A phenylalanine follows a proline in a loop of the target, a Cro/C1-type helix-turn-helix DNA-binding domain protein from Leptospira. The binder is a nanobody, and both chains are numbered sequentially, without an antibody numbering scheme.

Target sequence, possibly one domain of the protein: MKDKLEKLLEALSMTKSEFADEYGIHRSTLSEMFSGRVSRLPDPVISRLIIEKNLNATWWHTGTGPILKPFEHQSSDAVKSLALIGKMNRRPKLKKLIDLIVGIEEEYYEQIEAILKTFRK

Starting nanobody: QVQLQESGGGLVQAGGSLRLSCAASGNIFSTDSMGWYRQAPGKEREFVAAIYSGGSTNYADSVKGRFTISRDNAKNTVYLQMNSLKPEDTAVYYCASYTSDYWGQGTQVTVSS

Backbone model:
């Protein structure tokens, strides 16, 4: 458990604290997972990881394949949209930014993209 | 319009090396999670290597210790360094984005014995 969880957090670029906060995991439970005393994540957490972060369920259960799945032909626009909606509901500042962008004429999107790229590393 | 472009494939003798490149453009970024897959004739496409947004990597068991995935974010490019190549590595190699629904066109790698 702990080795898989460490690899997952590295792949997601998340700290233990960020992970616990994002998925509502009590700090003592997380500590027990990393000590090896707890062998499972709660099913709702696993489901959110699959839907929102593209966790590869096969890797999680068997150790084979990539940690995260690429979007494939069988991923639907509905699944991608639900993940975005979930992020917006949890992140009010993101929702506000998206609302602002929706109100901007499409001809300006290249300029907005250029600005946004300056914040990515 | 092509958003992922593989290059660097070719014919090489067993034991040799090749370096594949995957140039990303448009709204695909090498800083996002990216991967390499391959498909040999008559076989299903299989996972080779991935590099994730946090910088961690993972590899298929068949290539561990021989292949290395890396990226140059200034060039928006992901690489696959392939060493100690074997005939069973012969395949079309594809680059894929894990954050969008795009795959490259593939580059042929042929390893002769």

All structures and binding effects here are computed predictions, not laboratory measurements. Each variant edits the binder and is compared with the template, the best design so far. The first template is the starting nanobody, which has no reliably predicted pose.

## Y52V

Q: Binder Y52, in CDR2, has no assignable contacts without a pose. How does Y52V fare?

A: It ranks lower. The pose remains uncertain, so no contact explains the drop.

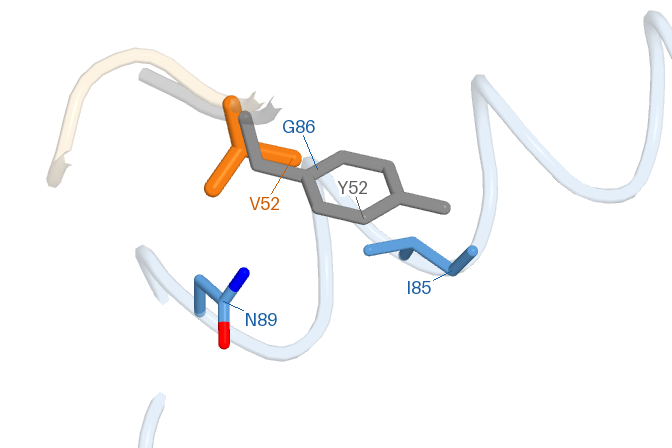
Overlay of Y52V near target I85, G86 and N89, with the old side chain gray, the new one orange and target residues blue. These views use one predicted model apiece and draw its polar contacts as dashes; the text follows the consensus of the predictions, so the two can differ.

## Y52D

Q: What if Y52D puts a negative charge in place of that same unplaced ring?

A: This variant underperforms in silico, again without a dependable pose. Both replacements remove an aromatic ring, which may matter.

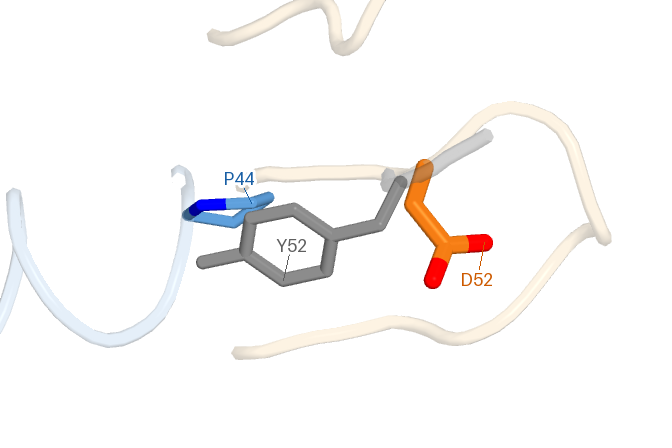
Overlay of Y52D near target P44.

## S56I

Q: Binder S56, also in CDR2, has no known partners. What does S56I do?

A: The modelled interaction gets stronger, and a pose emerges. I56 rests against target K7, E10, A11 and I67. Its branched hydrocarbon probably covers nonpolar surface, including the stems of the charged residues, that serine cannot. S56I enters the template.

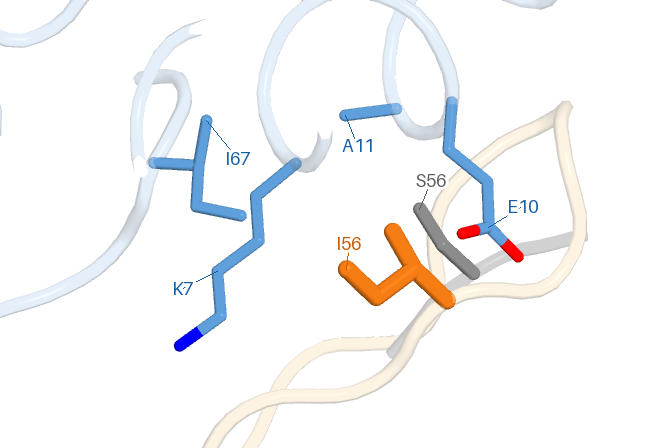
S56I with target K7, E10, A11 and I67.

## T99Q

Q: Binder T99, in CDR3, makes no consistent target contact. Does the longer side chain of T99Q change anything?

A: The ranking is essentially unchanged. Q99 finds no lasting partner either, although binder W103 now meets target E72. The template keeps threonine.

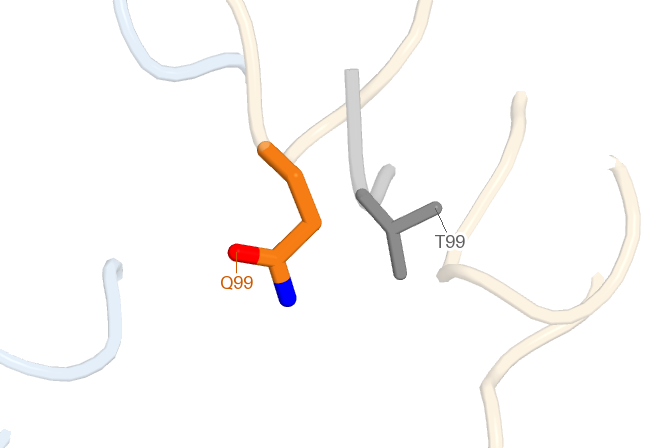
T99Q, with no target residue near enough to draw.

## T99S

Q: How does T99S, which trims a methyl group from that unengaged threonine, compare?

A: It performs about the same in silico and is not kept. S99 stays clear of the target, while binder D101 settles against target F71. Position 99 seems to contribute little in this pose.

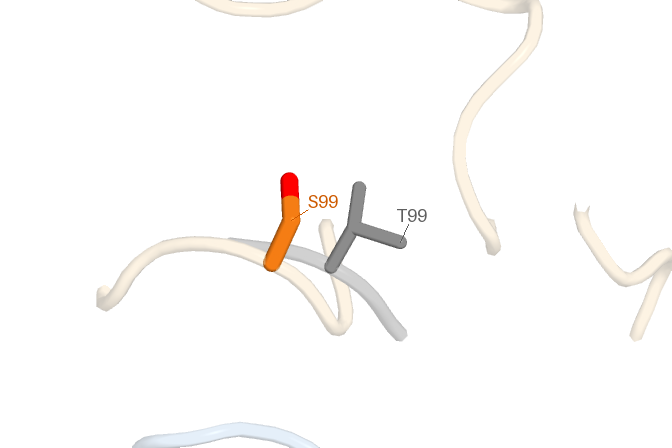
T99S, with no target residue within drawing range.

## Y52V with I56 present

Q: Binder Y52 now lies against target A11, I67 and L68 and hydrogen-bonds to the I67 backbone. What does Y52V do here?

A: The variant ranks far lower and has no reliable pose. Valine is nonpolar, but probably too short to span these residues, and it has no hydroxyl for hydrogen bonding.

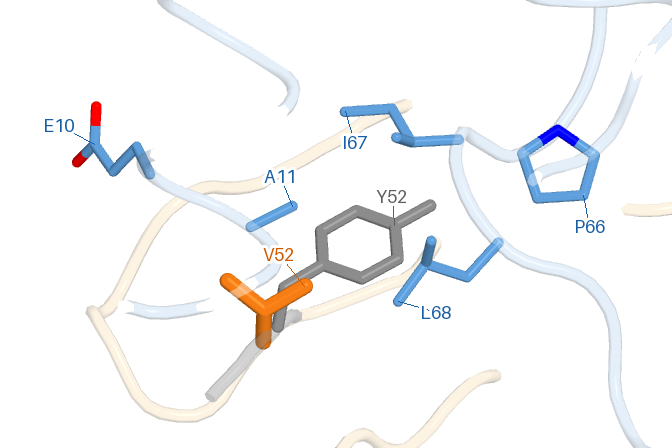
Overlay of Y52V with target E10, A11, P66, I67 and L68.

## N58V

Q: Binder N58, in CDR2, hydrogen-bonds to the backbone of target G65 and leans on I67. What follows from N58V?

A: The modelled interaction gets much weaker, and the pose becomes uncertain. Valine might suit a nonpolar neighbor like I67, but its side chain cannot hydrogen-bond, which this exposed target backbone appears to require.

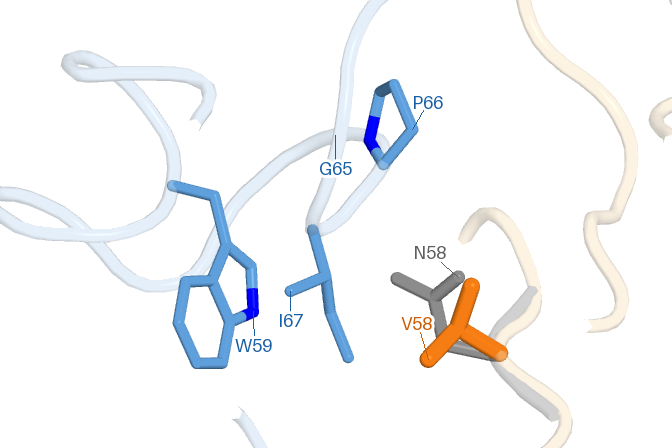
Overlay of N58V with target W59, G65, P66 and I67.

## I56P

Q: Binder I56 covers target K7, E10, A11 and I67. How does I56P compare?

A: It underperforms in silico, with no trustworthy pose. Proline has less reach than isoleucine and constrains the backbone, so it may both uncover the patch and distort CDR2.

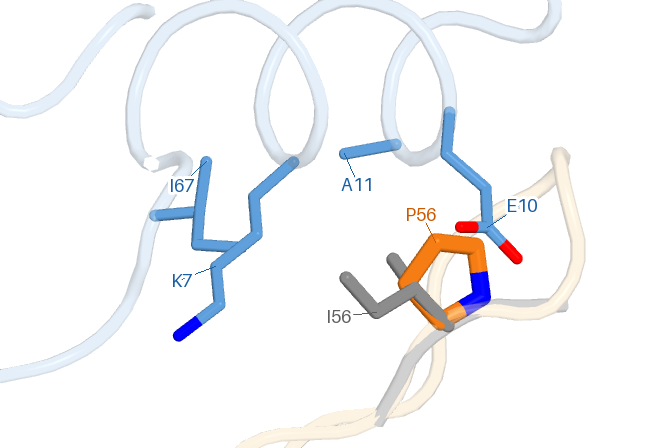
Overlay of I56P with target K7, E10, A11 and I67.

## S97R

Q: Binder S97, in CDR3, only grazes target P70. What comes of S97R?

A: It ranks about level, and the template stands. R97 also just brushes P70, so the added length and charge apparently find no partner.

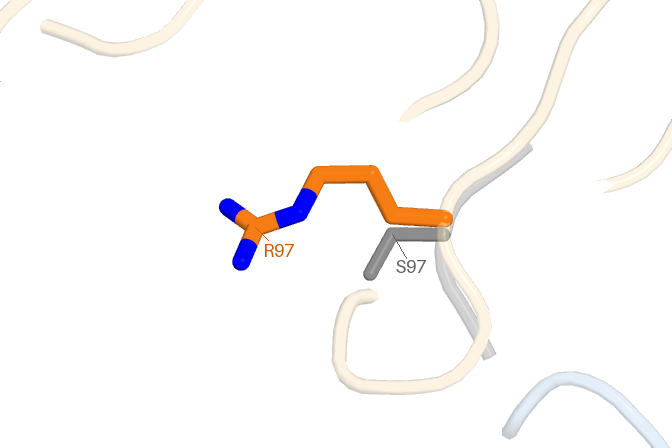
S97R, with no target residue close enough to show.

## D101N

Q: Binder D101, in CDR3, makes slight contact with target F71. What happens when D101N removes its charge?

A: The modelled interaction holds steady, and the edit is not adopted. N101 skims P70 and F71, suggesting that charge matters little at this position in the current pose.

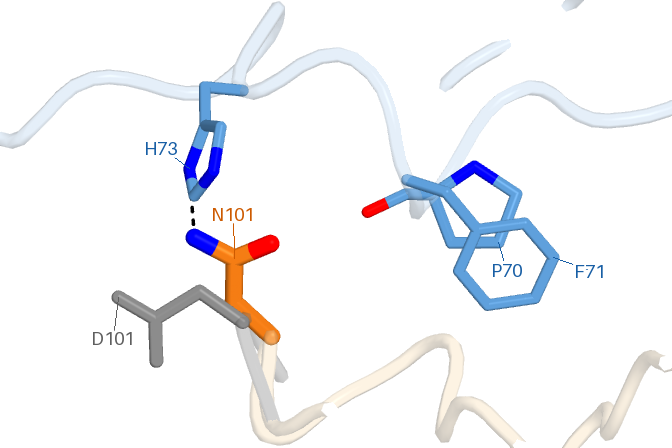
D101N with target P70, F71 and H73.

## S53D

Q: Binder S53, in CDR2, hydrogen-bonds to the backbone of target A11. Where does S53D rank?

A: It ranks far lower, and no convincing pose remains. Serine can donate a hydrogen bond to a backbone carbonyl, whereas aspartate cannot. Its extra bulk and its charge near target E10 may add to the cost.

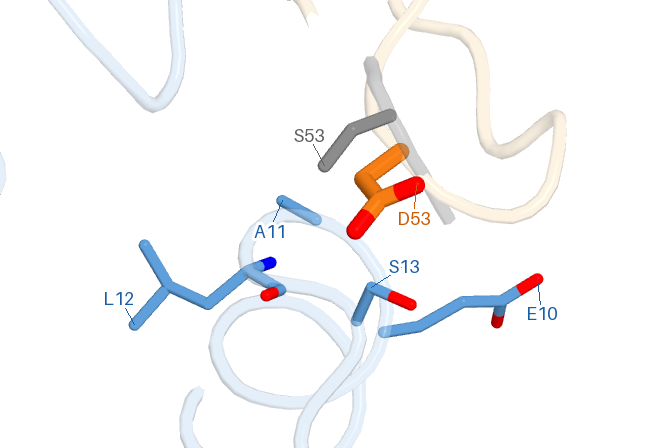
Overlay of S53D with target E10, A11, L12 and S13.

## N58D

Q: Binder N58 still bonds to the target G65 backbone and touches I67. What is the effect of N58D?

A: The variant outperforms the template in silico, so N58D is carried forward. D58 sits against target P66 and hydrogen-bonds to the I67 backbone, presumably accepting from its NH.

Elsewhere, binder Y52 gains a hydrogen bond to the target L68 backbone, and binder G54 forms a main-chain bond with A11. Binder F47 leaves target G65, and I56 leaves K7. CDR2 seems to reseat with better backbone pairing. Together with N58V, this suggests that position 58 needs a hydrogen-bonding side chain.

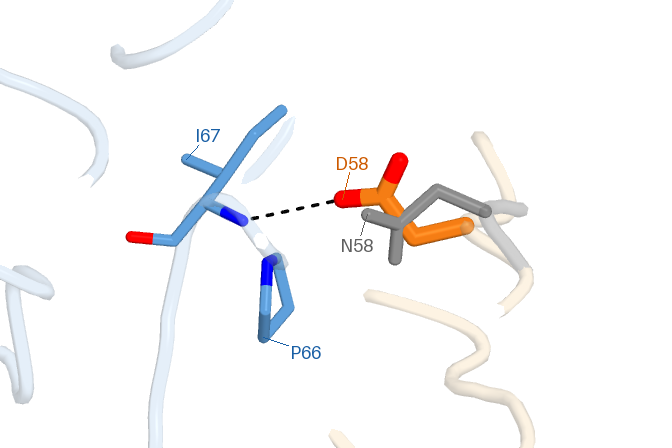
Overlay of N58D with target P66 and I67.

## D32K

Q: Binder D32, in CDR1, has no persistent target contact. Does reversing its charge with D32K matter?

A: The modelled interaction gets weaker. K32 has no stable partner either, so the contacts do not explain the result. Repulsion from nearby target R120 is one possibility.

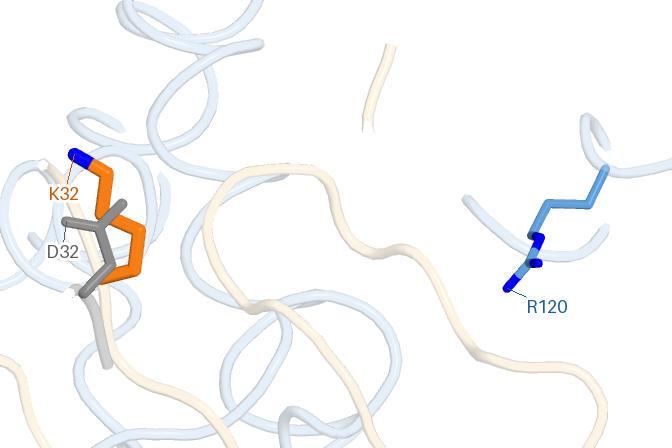
D32K with target R120.

## G54S

Q: Binder G54, in CDR2, shares a main-chain hydrogen bond with target A11. How does G54S fare?

A: It ties, roughly, and glycine stays. S54 bonds to the A11 backbone and touches A11 and S13, while binder Y98 picks up target N54. However, binder S53 loses its main-chain bond to A11, and I56 loses contact with A11. The gains and losses plausibly cancel.

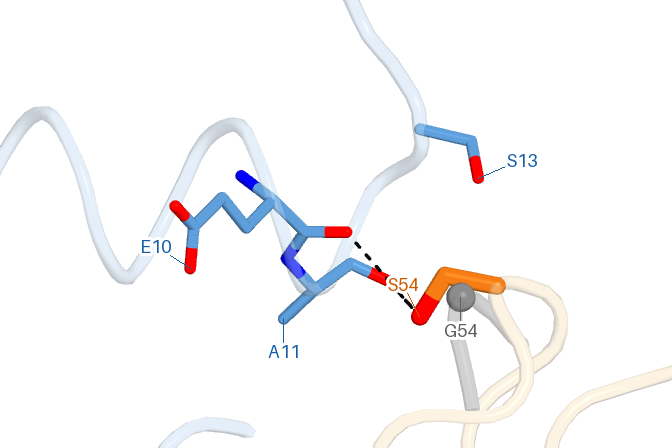
G54S with target E10, A11 and S13.

## T99Q with D58 present

Q: Binder T99 now lightly touches target N54. What does T99Q do in this template?

A: It ranks higher and joins the template. Q99 hydrogen-bonds to target N54 and the E52 backbone, and binder Y98 gains contact with N54. The same edit was neutral earlier, so the shift accompanying N58D probably brings these partners within reach of glutamine's long side chain.

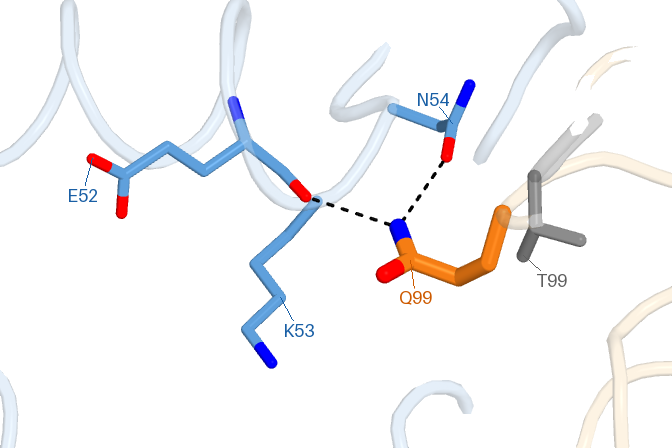
T99Q with target E52, K53 and N54.

## N27M

Q: Binder N27, in CDR1, hydrogen-bonds to target K117. What results from N27M?

A: The variant underperforms in silico. M27 holds no regular contact, and binder F29 comes away from target R120. Binder D101 trades packing on target K80 for contact with S76 and a bond to the F71 backbone, while binder S53 bonds to A11 through its side chain instead of its main chain. Losing the amide that engages lysine likely loosens CDR1.

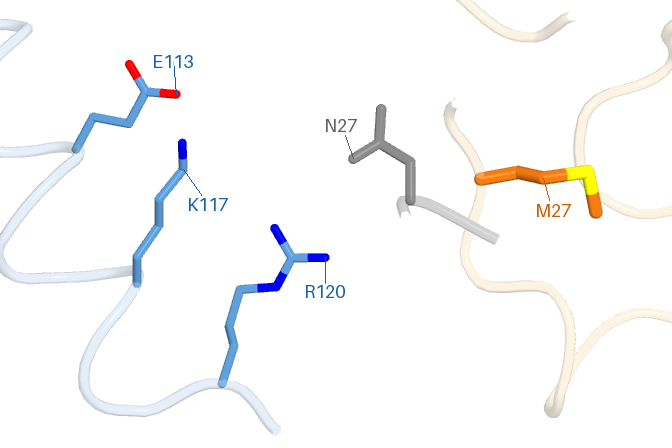
N27M with target E113, K117 and R120.

## What this target wants

The best design carries S56I, N58D and T99Q. It ranks far higher than the start, and its predicted interface is moderately confident.

Final sequence: QVQLQESGGGLVQAGGSLRLSCAASGNIFSTDSMGWYRQAPGKEREFVAAIYSGGITDYADSVKGRFTISRDNAKNTVYLQMNSLKPEDTAVYYCASYQSDYWGQGTQVTVSS

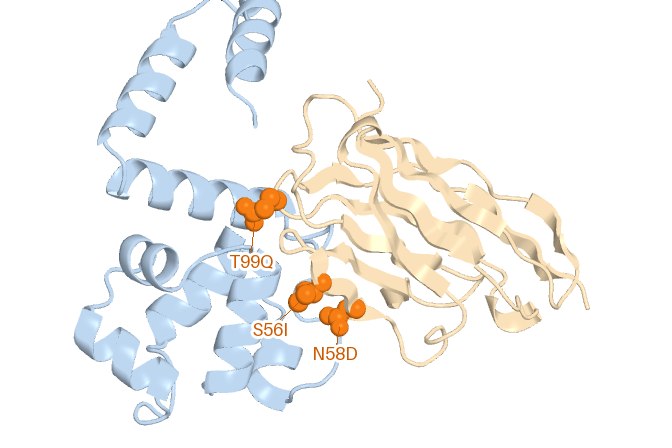
The final complex, with the target pale blue, the binder pale orange and the side chains that differ from the start as orange spheres.

The predictions favor a CDR2 that combines nonpolar packing with hydrogen bonds to the target backbone. Binder Y52 supplies both at target I67 and L68. Small residues at binder 53 and 54 pair with target A11, a branched hydrophobe at 56 covers E10 and A11, and aspartate at 58 meets P66 and the I67 backbone.

Around this core, the models favor an amide at binder 27 for target K117 and, with D58 present, a long amide at 99 for target E52 and N54. Binder Y37, A96, Y98 and W103 surround target P70, F47 meets P66, and F29 and the CDR1 backbone hold R120. These contacts are not tested by edits. Binder D101 touches target F71 and forms a salt bridge with K80, though its charge was dispensable in an earlier template.

The predictions argue against valine or aspartate at binder 52, aspartate at 53, proline at 56, valine at 58, lysine at 32 and methionine at 27.